# Swaps in a minibinder against a Hyphomicrobiales acyl dehydratase

Target, an acyl dehydratase from Hyphomicrobiales: MGLHVEDFEIGTPILSRGRTIGEGDISLFAGLVGDHNPLHVDEEFCRTETPYGGRIAHGPLTMSVAIGLMSQMNLIDGTAIGLLEVGWTFAAPVKIGDTVRARVTPLLARPTRDPARGVVKLGFDVLNQHDETVQSGFITLMMRTRNGAVPPAA

Starting minibinder: SEITRYAVAYLPISAKTGEQSLFISFKSDDNADYWEEKEEDGDDTLAEFLEEIGFDPDEDTEEKEVIDLN

Predicted starting complex, target first:
């Protein structure tokens, strides 16, 4: 069970584990979502026609990986109700072999008029292996409060 | 025909750097209390986001999309 609205410590960042982005991740994501832009699938195009020098990850792939790294911190399992807002900036490319970490900072946690529910805003800094920000943003979630918690069975 | 579940997406692009951003609101009857509270409190999270990323309305571009989620 993840955290309830009342459990978040505002302003305290939590750093995730690292996750290396591989060729397989990019190829699988391209097939999953149908985004076969040459930037993601054509190494020769990237080498000759772009400043990147090789294939780069889809922005949404890396964003999804970062949210997954946050989920692995056991922050929202069973307590997230729904997504309210996303704000995200794609600041730098992520190449095959790069390792990313999510630095997640609770920015807001408050109840709604429904005392069983609350709003939690989580800030993200997505850092590569050189501690450079490649993406940044936030997600805002509707989450359960302690009043909305499922009672223990026994 | 009334839409009961939708998203509003904004896709700013920096004219100076080409840096892309996104801002998405997910609206439904299930979360109407959140949106009502924001309006009453004058809480404009899109404007805050645009300010944080340094959006310049005179130079930068954005696209807006409304997406039916029903």
């Amino acid at each position: 069970m993840g955290l309830h609205v009342e459990d978040f410590e505002i302003g305290t960042p939590i750093l995730s584990r690292g996750r290396t982005i591989g060729e397989g991740d990019i190829s699988l994501f391209a097939g999953l979502v149908g985004d076969h832009n040459p930037l993601h699938v054509d190494e020769e195009f990237c080498r000759t026609e772009t400043p990147y020098g090789g294939r780069i990850a889809h922005g949404p792939l890396t964003m999804s990986v970062a949210i997954g790294l946050m989920s692995q911190m056991n922050l929202i399992d069973g307590t997230a109700i729904g997504l309210l807002e996303v704000g995200w900036t794609f600041a730098a490319p992520v190449k095959i072999g790069d390792t990313v970490r999510a630095r997640v900072t609770p920015l807001l946690a408050r109840p709604t008029r429904d005392p069983a529910r609350g709003v939690v805003k989580l800030g993200f800094d997505v850092l590569n292996q050189h501690d450079e920000t490649v993406q940044s943003g936030f997600i805002t979630l509707m989450m359960r409060t302690r009043n909305g918690a499922v009672p223990p069975a026994a | 025909s009334e839409i009961t579940r939708y998203a509003v997406a904004y896709l700013p692009i920096s004219a100076k750097t080409g840096e892309q951003s996104l801002f998405i609101s997910f609206k439904s009857d299930d979360n109407a209390d959140y949106w009502e509270e924001k309006e009453e409190d004058g809480d404009d999270t899109l404007a805050e986001f645009l300010e944080e990323i340094g959006f310049d309305p005179d130079e930068d571009t954005e696209e807006k999309e409304v997406i039916d989620l029903n």

All structures and binding outcomes here come from computation, not from measurement.

## Variant 1

F26Y/N31D performs on a par with the starting parent sequence in silico and is dropped. On binder strand 2, Tyr26 keeps phenylalanine's contacts with target Leu83 and Leu84, including the backbone hydrogen bond to Leu84. In the following loop, binder Asp31 adds a salt bridge to target Arg117. Binder Asp33 comes near the like-charged target Asp114, which may offset that gain.

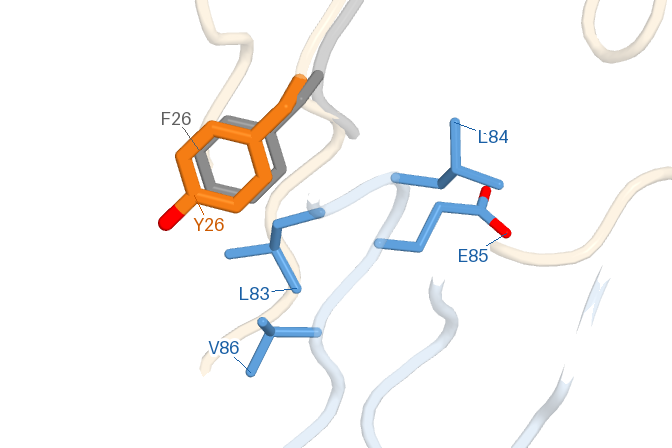
F26Y beside target Leu83 to Val86, with the old side chain gray, the new one orange and target residues blue. Throughout, dashed lines are the polar contacts of just the one model drawn; the text counts only contacts that most of the models share.

## Variant 2

E37L/K38R underperforms by a wide margin in silico. On binder helix 1, Glu37 forms salt bridges with target Arg110 and Arg113 and hydrogen-bonds to the Arg113 backbone, whereas leucine only grazes Arg110. Binder Arg38 gives up lysine's salt bridge to target Glu85 and approaches the positive Arg110. Both swaps plausibly spoil the charge pairing.

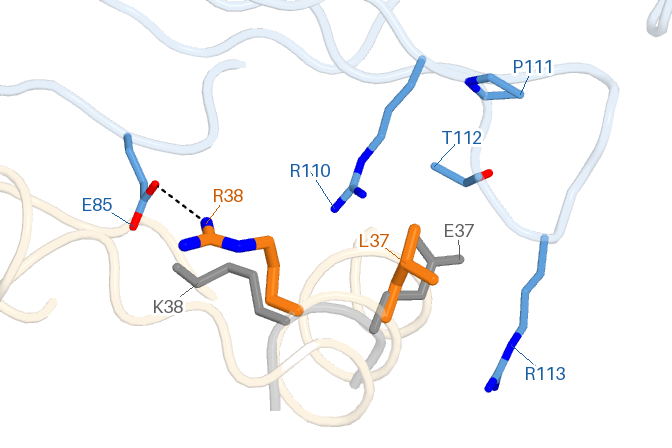
E37L/K38R with target Glu85, Arg110, Thr112 and Arg113.

## Variant 3

E19N/Q20W/I53H is predicted to destabilize the complex. Binder Trp20 adds contact with target Phe90, and His53 on helix 2 hydrogen-bonds to target Thr89. However, binder Asn19 loses touch with Thr89, and helix 1 sheds contacts with target Glu85 and Thr112. The losses seem to outweigh the gains.

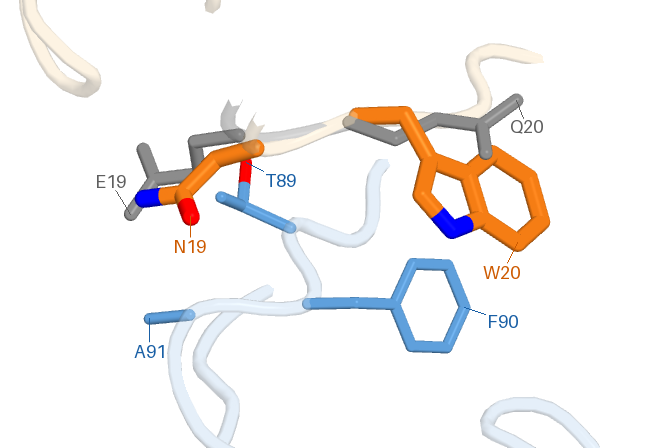
Q20W and E19N near target Thr89, Phe90 and Ala91.

## Variant 4

Q20L/T45G also underperforms in silico. Binder Leu20 preserves the backbone hydrogen bond to target Phe90, but Gly45 on helix 2 lacks the hydroxyl that threonine offers target Glu85. Binder Leu22 also loses its packing against target Val86, Trp88 and Phe90. Either loss could contribute.

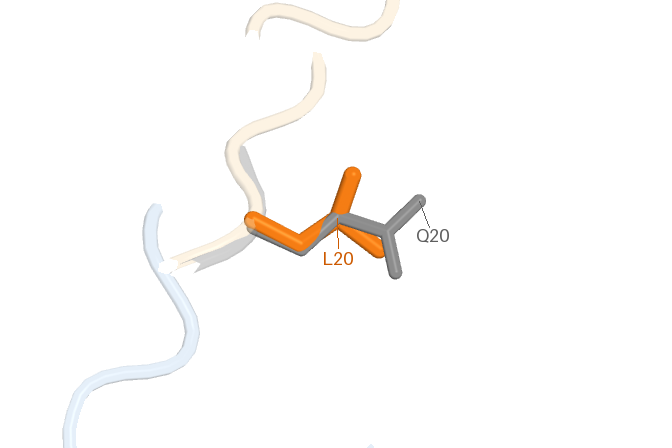
Q20L, with no target residue near enough to draw.

## Variant 5

K27Y/N31H outperforms the parent sequence in silico and replaces it. Binder Asn31 rests against target Leu84 alone, while the broader histidine ring also reaches Gly82 and Met142. That fuller fit may help, even as binder Lys38 loses its salt bridge to target Glu85. Binder position 27 has no lasting target contact with either side chain, but an indirect contribution remains possible.

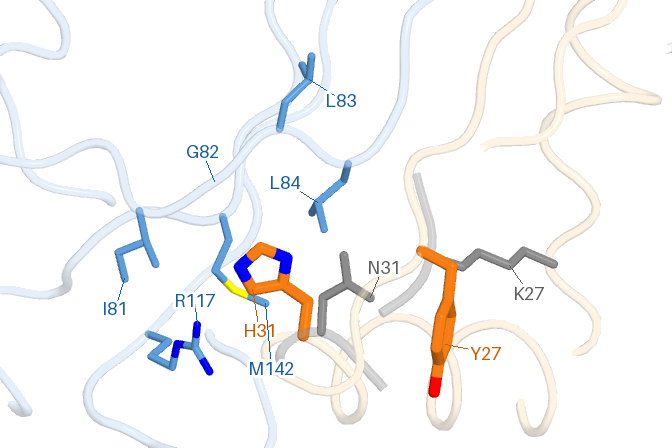
N31H and K27Y, with target Gly82, Leu84 and Met142 among the residues drawn.

## Variant 6

P12L/E19R/K64E is predicted to stabilize the complex and becomes the parent sequence. Binder Arg19, on strand 2, keeps glutamate's contacts with target Thr89 and Ala91 and adds a hydrogen bond to the Ala91 backbone, a good use of a long donor side chain. Binder Leu12 and Glu64, on strands 1 and 3, stay clear of the target. They could act through the fold, so no one swap earns the credit.

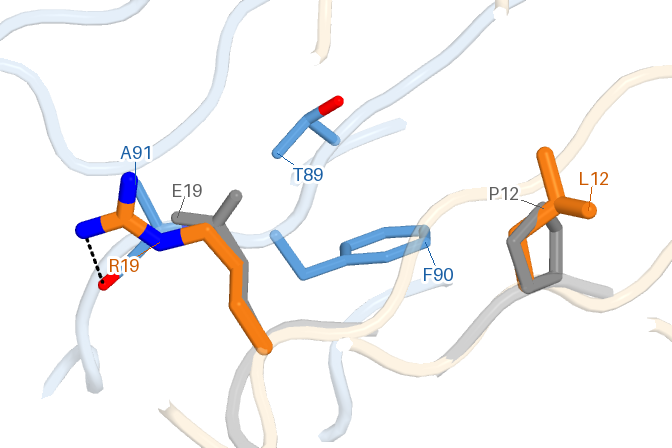
E19R and P12L, shown with target Thr89, Phe90 and Ala91.

## Variant 7

With S1G/E2P/I3N, predicted stability is essentially unchanged, and the parent sequence stays. These residues form the binder's N-terminal loop and do not engage the target consistently before or after, which probably explains the tolerance.

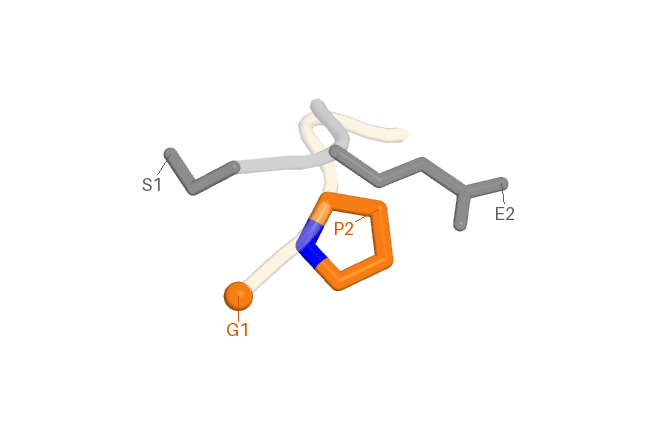
S1G and E2P, with the old binder overlaid on the new pose and no target residue within drawing range.

## Variant 8

K16D/S25R roughly matches the parent sequence in silico and is not kept. On binder strand 2, Arg25 forms a salt bridge with target Glu85, which serine only brushes, while binder Asp16 remains away from the interface. Binder Tyr34 and Thr45 already hydrogen-bond to Glu85, so another partner may add little.

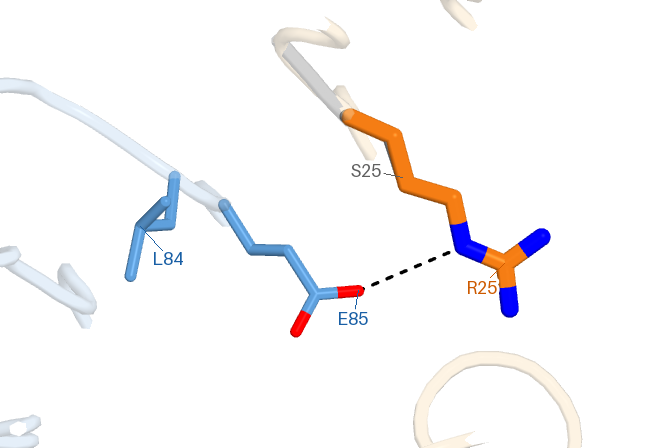
S25R next to target Leu84 and Glu85.

## Variant 9

R19F/F23I is predicted to destabilize the complex. Binder Phe19 still lies against target Thr89 and Ala91, but its ring cannot donate arginine's hydrogen bond. The shorter binder Ile23 meets target Gly87 instead of Phe138, giving up an aromatic pairing. Contacts gained elsewhere apparently fail to compensate.

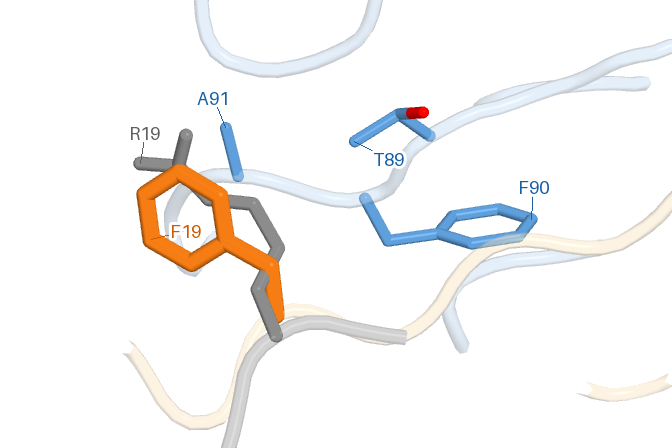
R19F beside target Thr89, Phe90 and Ala91.

## Variant 10

R19E/L22Q/Y34K underperforms severely in silico, and no reliable bound arrangement emerges. In the parent sequence, binder Leu22 contacts target Phe90, while Tyr34 lies against target Leu84, Glu85 and Val119. Replacing their nonpolar surfaces with polar groups is a likely cause. Binder Glu19 alone is a weaker suspect, since the starting design accommodates it.

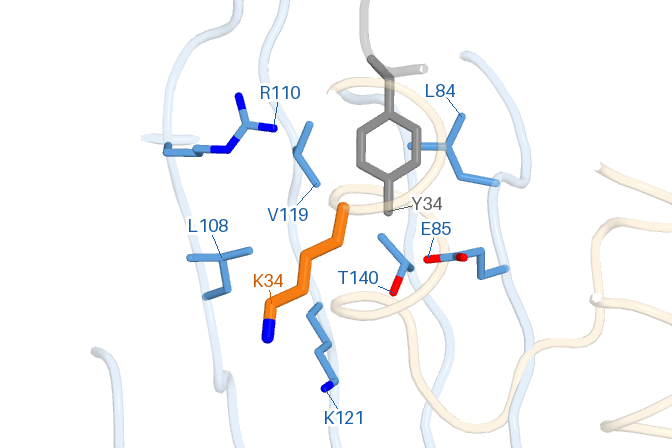
Y34K overlaid on the earlier design's pose, near target Leu84, Glu85, Arg110 and Val119.

## Variant 11

D33R/E40K/F49N is predicted to destabilize the complex greatly, leaving the binder's placement uncertain. Two acidic helix 1 residues turn positive beside target Arg113, sacrificing the salt bridge from binder Glu40. On helix 2, Asn49 replaces a ring that covers target Gly87, Trp88 and Phe138. Repulsion and lost hydrophobic packing are both plausible causes.

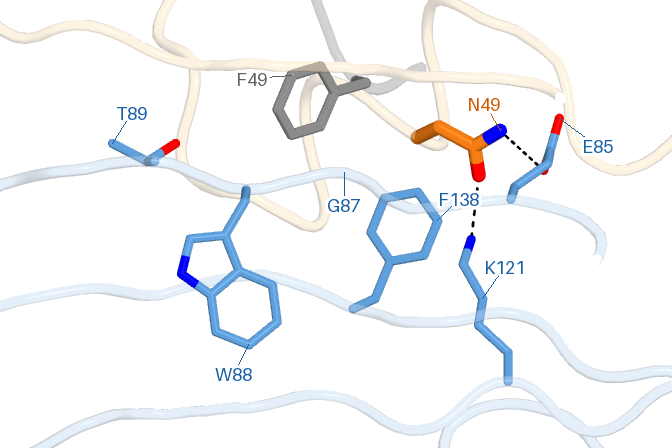
F49N with target Gly87, Trp88 and Phe138.

## Variant 12

R19F/K38R underperforms the parent sequence in silico. Binder Phe19 again lacks the hydrogen bond to target Ala91. Binder Arg38 forms a salt bridge with target Glu85 this time, but binder Tyr34 loses its packing against that residue, as in variant 2. Arginine may be crowding a useful contact.

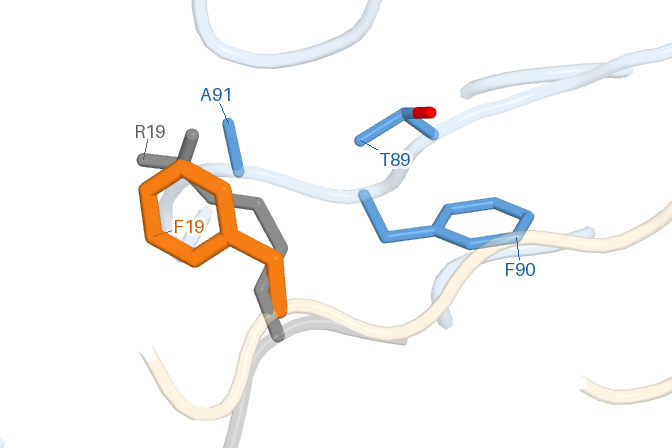
R19F near target Thr89 to Ala91.

## Variant 13

For S25P/F49L, the prediction is a large destabilization, with no dependable pose. Binder Pro25 removes a backbone NH and may distort the strand that pairs with the target. Binder Leu49 stays hydrophobic but lacks the flat ring that meets target Trp88 and Phe138. Their effects cannot be separated.

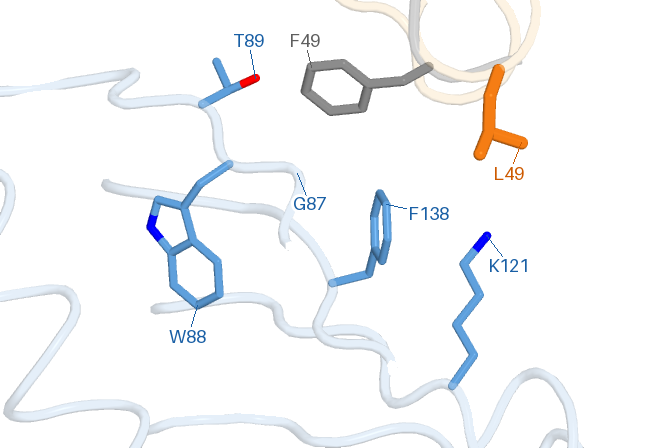
F49L overlaid on the earlier design's pose, by target Gly87, Trp88 and Phe138.

## Variant 14

F26L/H31A leaves predicted stability about level and is not carried forward. Binder Leu26 retains contact with target Leu83 and the backbone hydrogen bond to Leu84, while binder Ala31 only skims target Leu84, Arg117 and Met142. Neither ring appears essential, which cautions against crediting histidine alone for variant 5.

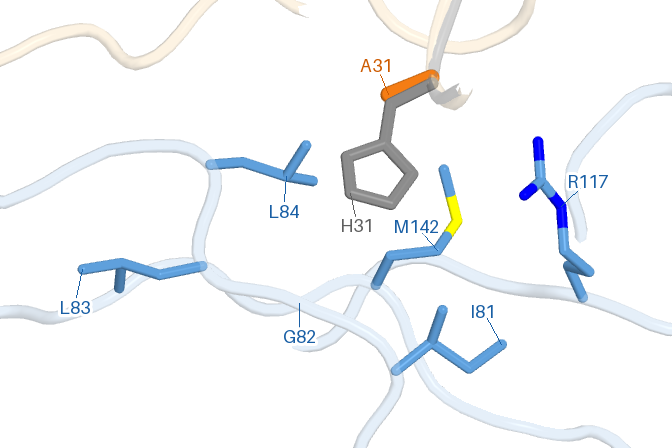
H31A facing target Gly82, Leu84, Arg117 and Met142.

## Variant 15

S21N/D33Y/F49N falls far short of the parent sequence in silico, and its binding mode is unresolved. The swaps remove binder Ser21 and Asp33, which hydrogen-bond to target Thr89 and Thr112 respectively, along with the Phe49 ring. F49N is shared with variant 11, but both variants also change binder Asp33, so the cause stays ambiguous.

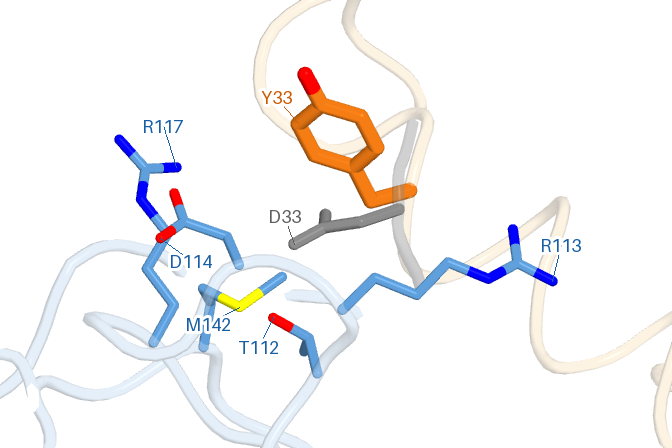
D33Y near target Thr112, Arg113 and Asp114.

## Variant 16

D33S/K38R/I53M is predicted to destabilize the complex. Binder Ser33 removes the charge next to target Asp114 but loses the hydrogen bond to Thr112, and binder Met53 is out of regular contact with the target. Once more, binder Arg38 pairs with target Glu85 while Tyr34 loses packing there, a seemingly poor exchange.

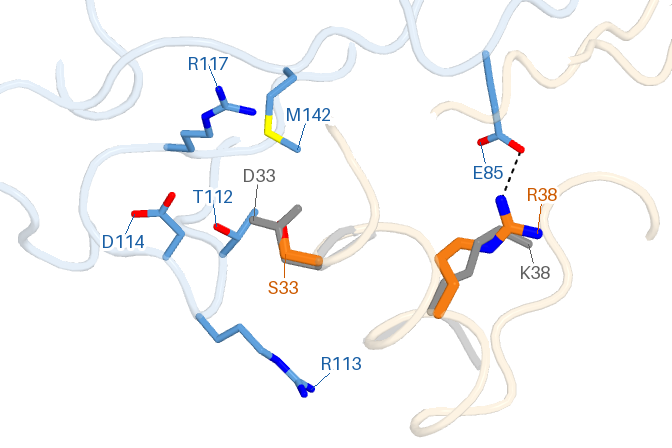
D33S and K38R with target Glu85, Thr112, Arg113 and Asp114.

## Variant 17

D30Q/F49V/I53H underperforms in silico. Binder Gln30 keeps the loop's backbone hydrogen bond to target Arg117, and His53 finds no consistent partner. Binder Val49 still touches target Phe138 but no longer spans Gly87 and Trp88. This fits a need for a broad ring, although the setback is smaller than with the other variants at position 49.

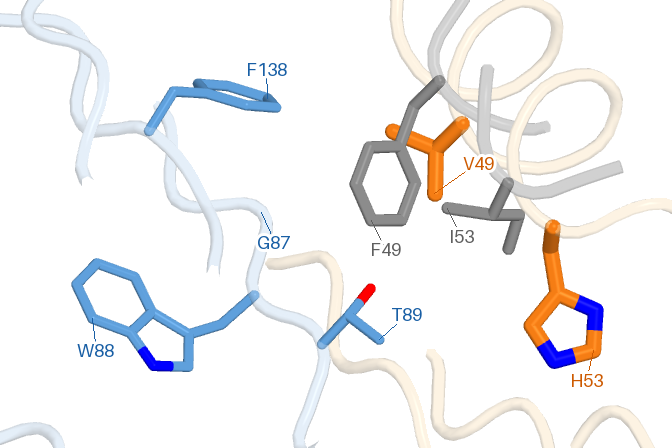
F49V and I53H by target Gly87, Trp88, Thr89 and Phe138.

## Variant 18

S21A/F26M/E37A is predicted to destabilize the complex sharply. Binder Met26 preserves most of phenylalanine's contacts, but Ala21 cannot hydrogen-bond to target Thr89, and binder Ala37 forfeits the salt bridges to target Arg110 and Arg113. As in variant 2, the missing carboxylate is a leading suspect.

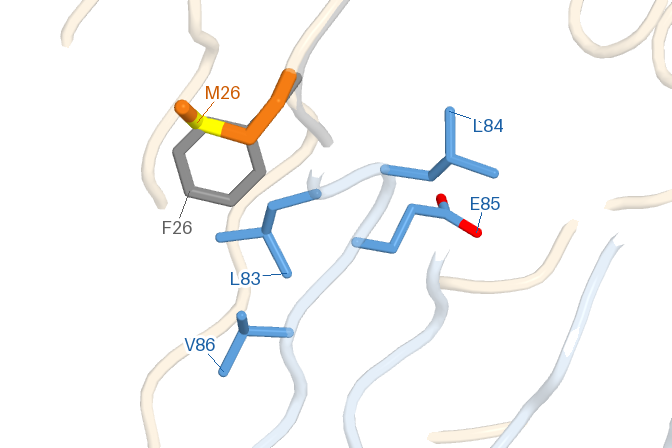
F26M alongside target Leu83 to Val86.

## Variant 19

R19Y/S21Y/E37D underperforms in silico, so the parent sequence stands. Binder Tyr19 and Tyr21 lose the hydrogen bonds to target Ala91 and Thr89. Binder Asp37 keeps a salt bridge to target Arg113 but, being shorter than glutamate, misses Arg110. The retained charge may explain why this setback is milder than those involving Leu37 or Ala37.

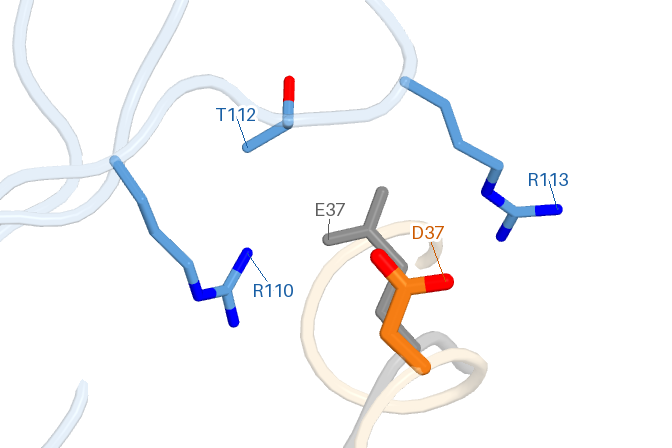
E37D with target Arg110, Thr112 and Arg113.

## What the predictions favor

The best design is variant 6, which carries P12L/E19R/K27Y/N31H/K64E. It outperforms the start in silico and has a confidently modelled interface.

Final minibinder: SEITRYAVAYLLISAKTGRQSLFISFYSDDHADYWEEKEEDGDDTLAEFLEEIGFDPDEDTEEEEVIDLN

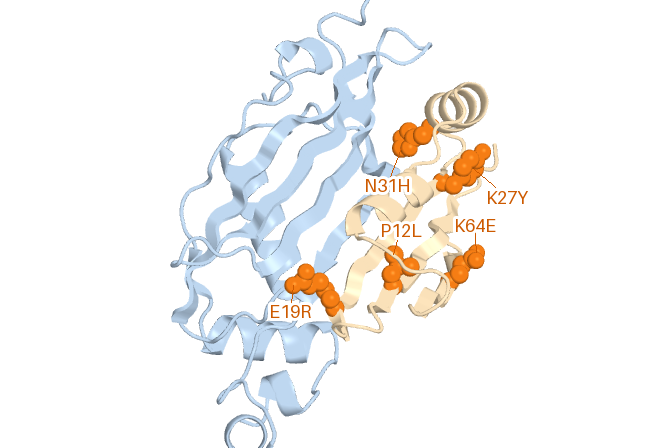
The final complex, with the target pale blue, the binder pale orange and side chains that differ from the start as orange spheres.

The predictions favor a binder strand that pairs through its backbone with target Leu84, Val86, Trp88 and Phe90. Along it, hydrogen-bonding side chains such as Arg19 and Ser21 suit target Ala91 and Thr89, and a nonpolar Leu22 suits Phe90. Aromatic rings are favored at binder positions 23 and 49, against target Phe138, and at 34, over target Leu84 and Val119.

The target's Arg110 to Arg113 stretch favors acidic partners, especially a full-length Glu37 supported by Asp33 and Glu40 on the binder. Target Glu85 appears well served by binder Tyr34 and Thr45, and no variant adding an arginine for it comes out ahead. Binder positions 26 and 31 and the N-terminus look more tolerant.

The predictions argue against neutralizing or reversing the acidic patch, shrinking Phe49, putting proline in the pairing strand and using arginine at binder position 38. Because every variant combines swaps, these preferences remain inferences.